Side-chain changes in a minibinder against the RimM PRC barrel

The target is the PRC barrel domain of the ribosome maturation factor RimM from Anaeromyxobacter sp.

Target sequence: EARHYWADLEGLPVVTVAGAAIGTVTGLYETGGVDVLVVTTEEGGEKLVPLAPYVEVDVAGRRVVVDPPEGL

The binder is a 92-residue minibinder that starts as: MEKLKEQIKRAVEQATFENAKELHLYAFLSVDKLPNSLLVEVAFFFHYPGEPPVQVAVDVVEVSNFKDFQKWHRKLTKEAVKKAKALKKANQ

In silico complex, binder last:
């Protein structure tokens, strides 16, 4: 199965399922099993979010939607 | 401070790389910039297929060098790995 490639992810806004903005995709770490997104916030902070079942890449809508486990 | 931030990101990504396949353990990072330091939160989640994810460790630290971060992160990772191993056994 094809993974999402960097060209598909770079620059996409990242939001929660509730619609709250988290940031923008600025990087991708390939781990050989689970890739990890780098998300940069408007405040200049960074988050690492593993690409797992709780992350949806919506190519048509041009966004990444995160429904993180408790406390993220 | 950009070098430190990059070192931290790589270390946390490495924690997921090392533990996701065998232990179902995933590391989430949030790092914010302060005037002379970084405010870093790492949360570890255990996610066994078909089950809800479980937060097994979380902590926050303010650091200005990688050595202090690395010491803190290794301790937290050790705690998370111990709990993930127990949860893995419990799920067969």
């Amino acid at each position: 199965e094809a993974r999402h490639y960097w060209a598909d992810l770079e620059g996409l806004p990242v939001v929660t399922v509730a619609g709250a903005a988290i940031g923008t995709v600025t990087g991708l770490y390939e781990t050989g099993g689970v890739d990890v997104l780098v998300v940069t916030t408007e405040e200049g902070g960074e988050k690492l979010v593993p690409l797992a079942p709780y992350v949806e890449v919506d190519v048509a809508g041009r966004r990444v939607v995160v429904d993180p486990p408790e406390g993220l | 401070m950009e070098k430190l931030k990059e070192q931290i990101k790589r270390a946390v990504e490495q924690a997921t790389f090392e533990n996701a396949k065998e232990l179902h353990l995933y590391a989430f990072l949030s790092v914010d910039k302060l005037p002379n330091s970084l405010l870093v939160e790492v949360a570890f989640f255990f996610h066994y297929p078909g089950e809800p994810p479980v937060q097994v460790a979380v902590d926050v630290v303010e650091v200005s060098n990688f050595k202090d971060f690395q010491k803190w992160h290794r301790k937290l990772t050790k705690e998370a790995v111990k709990k993930a191993k127990a949860l893995k056994k419990a799920n067969q």

The site combines strand and loop surface. The target's strands supply Tyr29, Val36 and the stretch from Gly45 to Pro50, and its loops add Thr31, Val34, Tyr54, Pro69 and Leu72, among others. Nothing here was measured in a lab: the structures are computed, and each outcome is a prediction model's judgement of the interface. Every variant is made from, and compared with, the best design so far, called the reference.

The first variant combines K9Q in the binder's first helix with F28H in its first strand, and it underperforms the starting design in silico. The changes remove a positive charge and make an aromatic ring more polar, but neither design is placed reliably on the target, so contacts cannot explain the result.

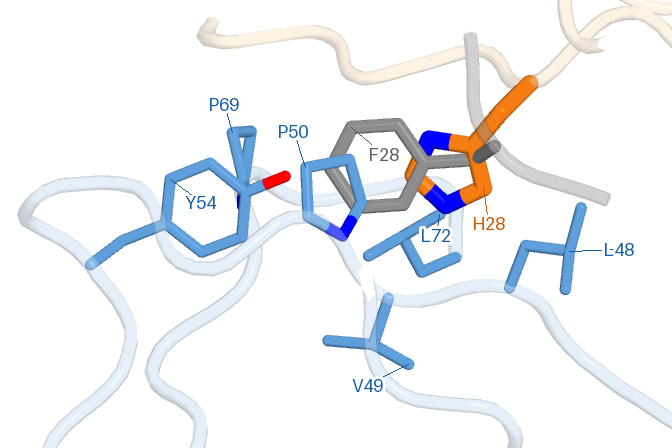
F28H near target Val49, Pro50, Tyr54 and Leu72, with the old side chain in gray, the new one in orange and target residues in blue. The close-ups each come from a single predicted structure, whose polar contacts are dashed; only those that persist from model to model count as bonds in the text.

With R10M in the first helix and D32H in the first strand, predicted affinity decreases. Two charged side chains are replaced at once, and with the binding mode still uncertain, neither can be singled out.

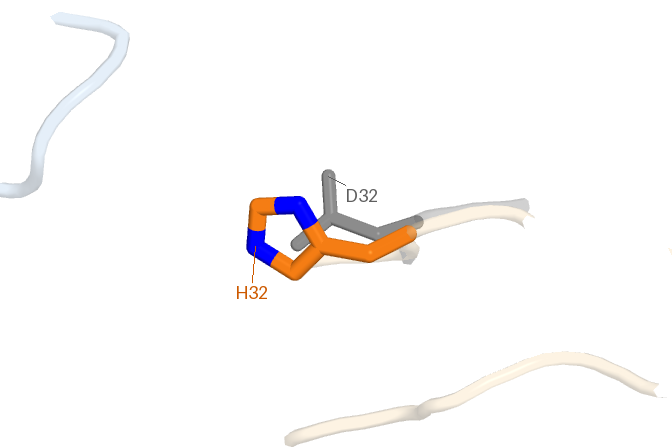
D32H, with the old binder laid onto the new pose and no target residue near enough to draw.

Next come K9V in the first helix and K21T in the loop after it, a pair that underperforms in silico. Both trade a long, charged lysine for a short, branched residue. Again there is no dependable complex to interpret.

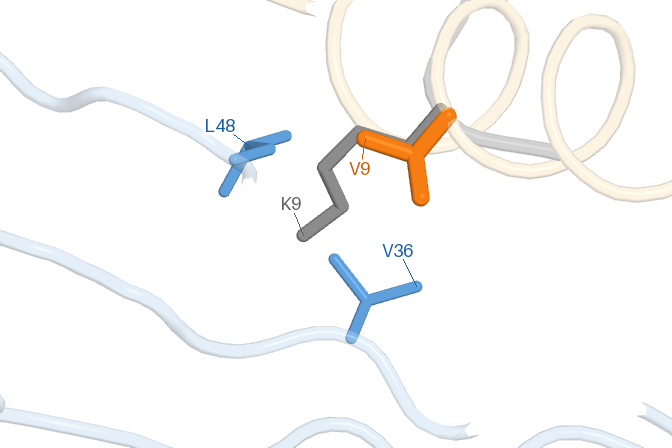
K9V near target Val36 and Leu48, with the old binder laid onto the new pose.

K21T on its own also lowers predicted affinity, for no reason the uncertain structure can show. The loop change may therefore account for some of the previous loss, which leaves the effect of K9V open. The starting design remains the reference.

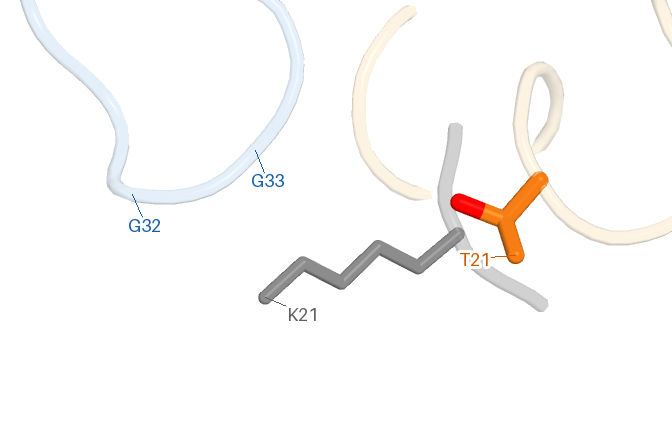
K21T beside target Gly32 and Gly33.

F28M in the first strand, together with F45P in the second, outperforms the reference in silico. The binder now takes a well-defined position, with Met28 against target Tyr54 and Leu72, and Pro45 against target Tyr54 and Pro69. Proline is unusual in a strand, but its compact ring often sits well on an aromatic face and may fit here better than phenylalanine. This variant does not separate the two changes, and both are carried forward.

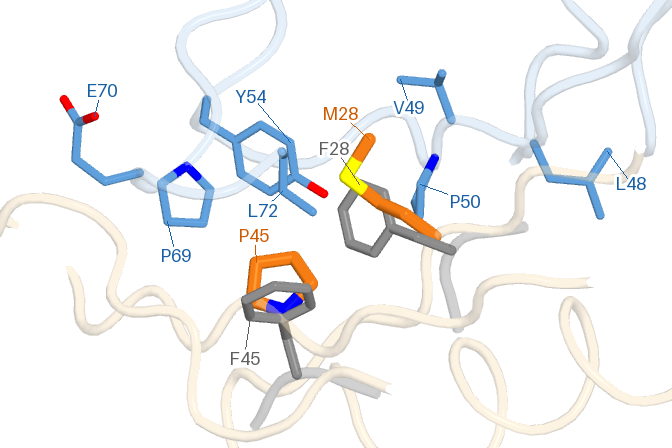
F28M and F45P with target residues including Tyr54, Pro69 and Leu72.

L29W, in the first strand, decreases predicted affinity sharply. In the reference, binder Leu29 makes a main-chain hydrogen bond with target Leu48 and also packs against it, so the two proteins meet strand to strand. With tryptophan, the model can no longer place the binder with confidence. The indole is probably too large to let the backbones pair.

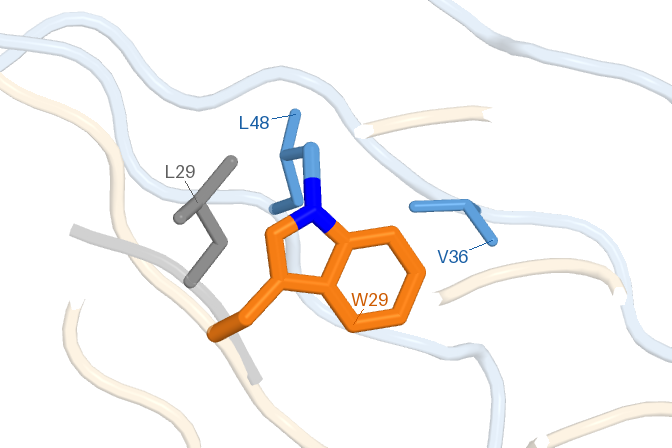
L29W near target Val36 and Leu48.

Two residues along the same strand, V31N underperforms in silico by a wide margin. Binder Val31 continues the pairing through a main-chain hydrogen bond to target Glu46 and rests against that residue, whereas the asparagine variant has no reliable docking. Valine favors an extended backbone much more than asparagine does, so the change may unsettle the strand itself.

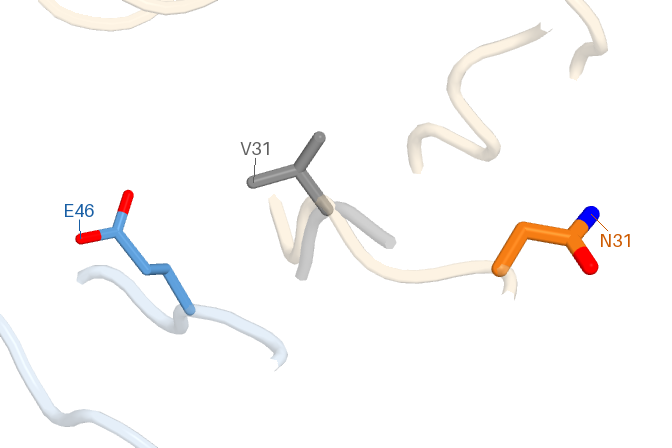
V31N beside target Glu46, with the variant laid onto the earlier design's pose.

The next variant makes F17K in the first helix and M28F in the first strand, and predicted affinity increases. The restored Phe28 keeps methionine's contacts with target Tyr54 and Leu72 and adds Val49 and Pro50, suggesting that a flat ring fills this nonpolar patch more fully. Binder Lys17 lies against target Thr31, where Phe17 touched Gly33, and binder Lys9 picks up target Glu46. Either change could be responsible, and both enter the reference.

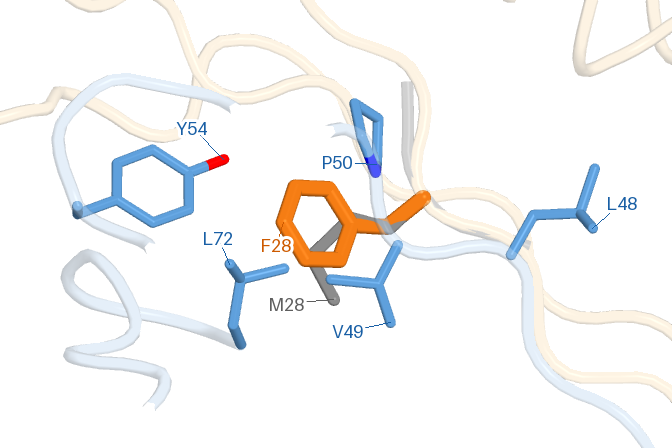
M28F among target Leu48, Val49, Pro50, Tyr54 and Leu72.

Combining F28W with Q55Y, in the third strand, brings a large decrease in predicted affinity. Trp28 retains the partners of phenylalanine and reaches on to target Asp67, Pro68 and Pro69. Tyr55 also meets Pro69, but gives up glutamine's hydrogen bond to the backbone of target Gly71 and its contact with Leu72. The whole binder shifts: its Lys5 and Tyr26 find new hydrogen bonds, while its Lys9 leaves target Tyr29 and Glu46 and its Thr16 moves from target Val34 to Thr31. The added bulk may be levering the helix out of its seat.

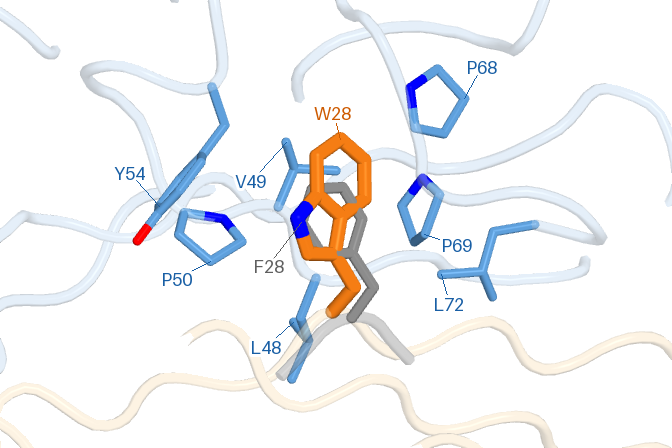
F28W with target residues including Pro50, Tyr54, Pro68, Pro69 and Leu72.

E13W, in the first helix, strongly underperforms in silico. Binder Glu13 lies against target Tyr29, while tryptophan contacts Thr31 instead. Binder Thr16 loses target Val34 and Pro50, and binder Val31 loses its packing against Glu46. Losses this widespread suggest that the large ring props the two surfaces apart.

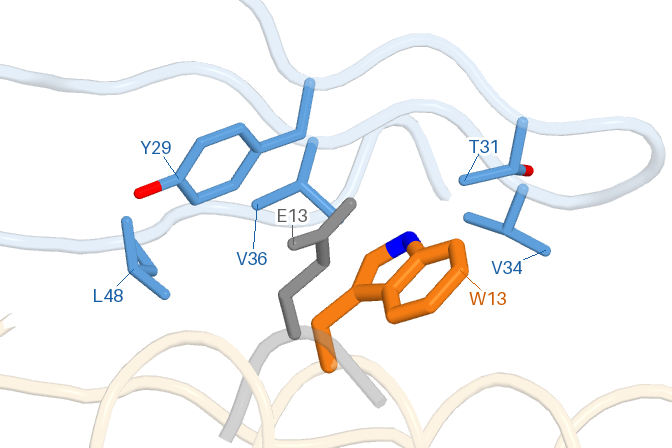
E13W near target Tyr29, Thr31, Val34, Val36 and Leu48.

When E6L in the first helix is paired with A43V in the second strand, predicted affinity falls steeply. Both original residues are at the margin of the interface, Glu6 just grazing target Tyr29 and Ala43 just reaching target Leu72. The variant has no trustworthy placement, and such light contacts do not explain so large a loss.

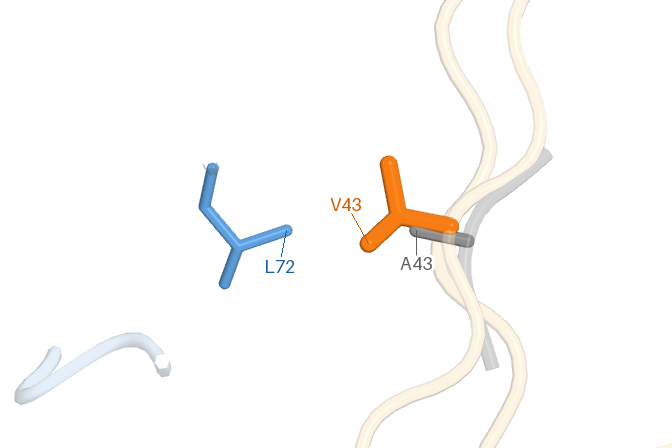
A43V beside target Leu72.

E13Y in the helix with F28W in the strand underperforms the reference in silico. Tyr13 keeps target Tyr29 and adds Thr31, while Trp28 gains target Val55, Pro68 and Pro69 but loses Tyr54. Binder Glu41 and Ala43 make new contacts with the target's C-terminal loop, as binder Val31 and Pro53 lose their packing on Glu46 and Pro69, respectively. The larger rings seem to redistribute contacts without improving the fit, though neither is isolated here.

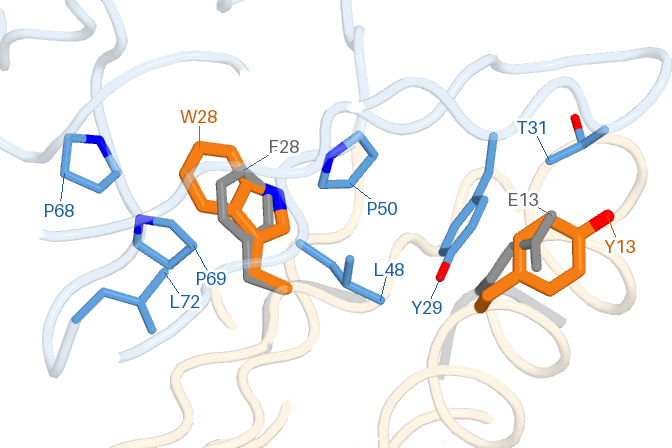
F28W and E13Y with target residues including Tyr29, Thr31, Pro50, Pro69 and Leu72.

At the same helix position, E13V increases predicted affinity. Valine keeps the contact with target Tyr29 and adds Val36, although binder Thr16 loses target Pro50. A small hydrocarbon side chain plausibly suits this largely nonpolar surface because it avoids both the cost of partly burying a carboxylate and the bulk of an aromatic ring. This variant becomes the reference.

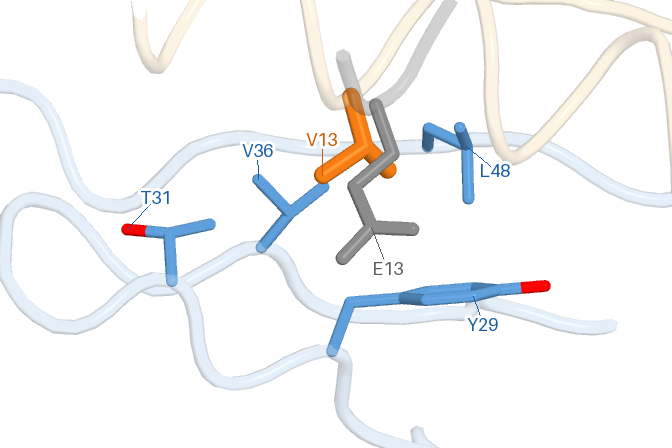
E13V near target Tyr29, Thr31, Val36 and Leu48.

K9V and K17I, both in the first helix, together underperform heavily in silico. Binder Lys9 lies along target Tyr29 and Leu48 and ends in a salt bridge to Glu46. Valine preserves the packing but cannot pair with the charge. Ile17 touches target Thr31 as lysine did, and although a few contacts appear elsewhere, binder Glu6 loses its hydrogen bond to target Tyr29. The missing polar interactions are a likely cause, but a contribution from K17I cannot be excluded.

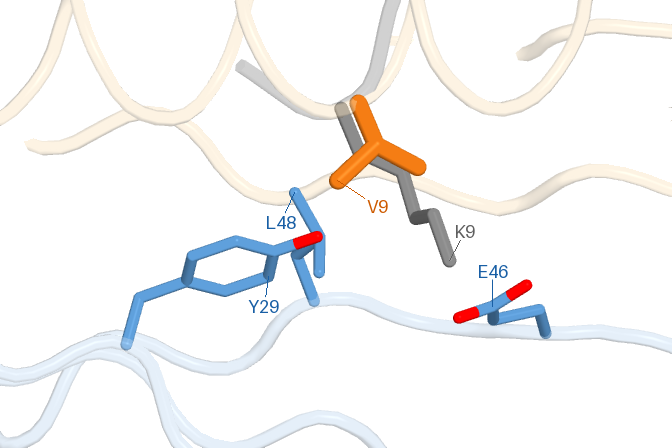
K9V near target Tyr29, Glu46 and Leu48.

With V13L in the first helix, predicted affinity decreases. Leucine holds on to target Tyr29 and Val36 and extends to Leu48, but binder Val12 loses its own contact with Leu48. The longer side chain appears to gain at its neighbor's expense, consistent with limited room at position 13.

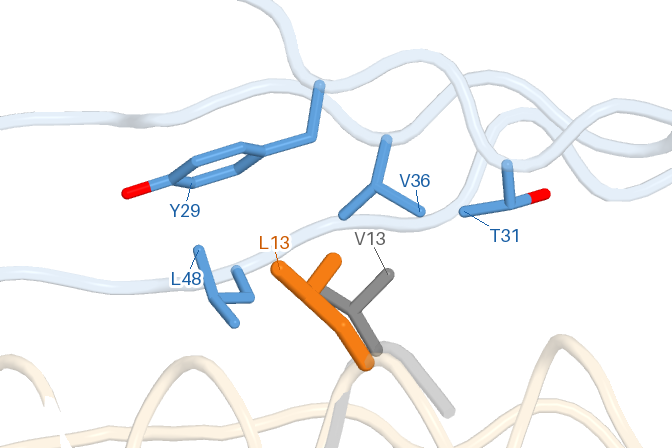
V13L near target Tyr29, Thr31, Val36 and Leu48.

A20M and P53V, in two binder loops, give a variant that underperforms in silico. Met20 touches target Val34, just as alanine did, while binder Thr16 loses that contact. Val53 meets target Tyr54, where proline met Pro69. Crowding near Val34 or the loss of proline's rigidity could each contribute, and neither change is kept.

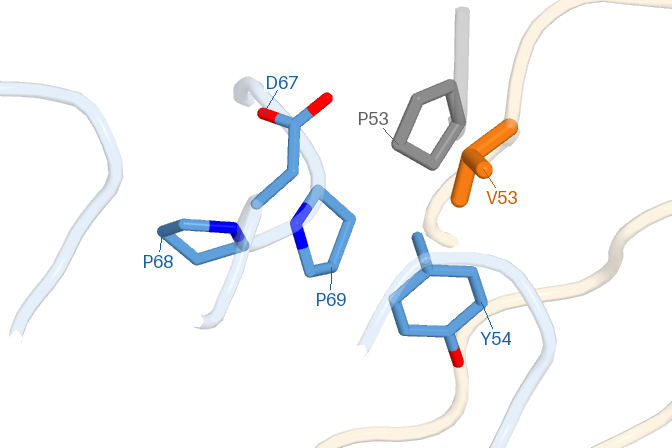
P53V near target Tyr54, Asp67, Pro68 and Pro69.

The best design of the series is the E13V variant, which differs from the start by E13V, F17K and F45P, position 28 having returned to phenylalanine. It far outperforms the starting design in silico, and its interface is modelled with confidence.

Final sequence: MEKLKEQIKRAVVQATKENAKELHLYAFLSVDKLPNSLLVEVAFPFHYPGEPPVQVAVDVVEVSNFKDFQKWHRKLTKEAVKKAKALKKANQ

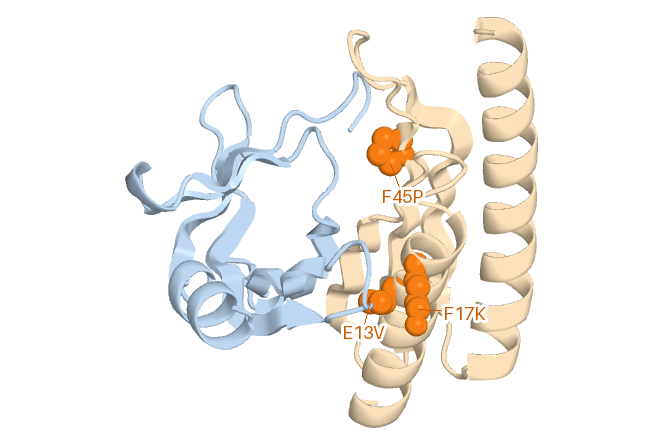
The whole final complex, with the target in pale blue, the binder in pale orange and the side chains that differ from the start as orange spheres.

For this target, the predictions favor a binder that pairs a strand with the barrel. Binder Leu29 and Val31 make main-chain hydrogen bonds to target Leu48 and Glu46, and Ser30 between them hydrogen-bonds to target Lys47. Moderately sized aliphatic residues suit positions 29 and 31. Beside the strand, the favored design gathers rings around target Tyr54: binder Phe28, which also covers target Val49 and Pro50, together with Tyr26, Pro45 and His47. Binder Pro45 and Pro53 meet target Pro69, and Gln55 meets target Leu72.

Along the helix, the predictions favor a small nonpolar residue at position 13, against target Tyr29 and Val36, with polar residues kept nearby. Binder Lys5 and Lys9 form salt bridges with target Glu46, Glu6 hydrogen-bonds to target Tyr29, and Lys17 rests on target Thr31.

The clearest things to avoid are tryptophan at 13 or 29 and asparagine at 31, and even leucine at 13 is predicted to bind less well than valine. Tryptophan at 28 and replacement of Lys9 also look unfavorable, though they were seen only alongside other changes. In these models, a larger side chain that reaches more of the target often costs contacts elsewhere, so the favored residue is one that fits while leaving its neighbors in place.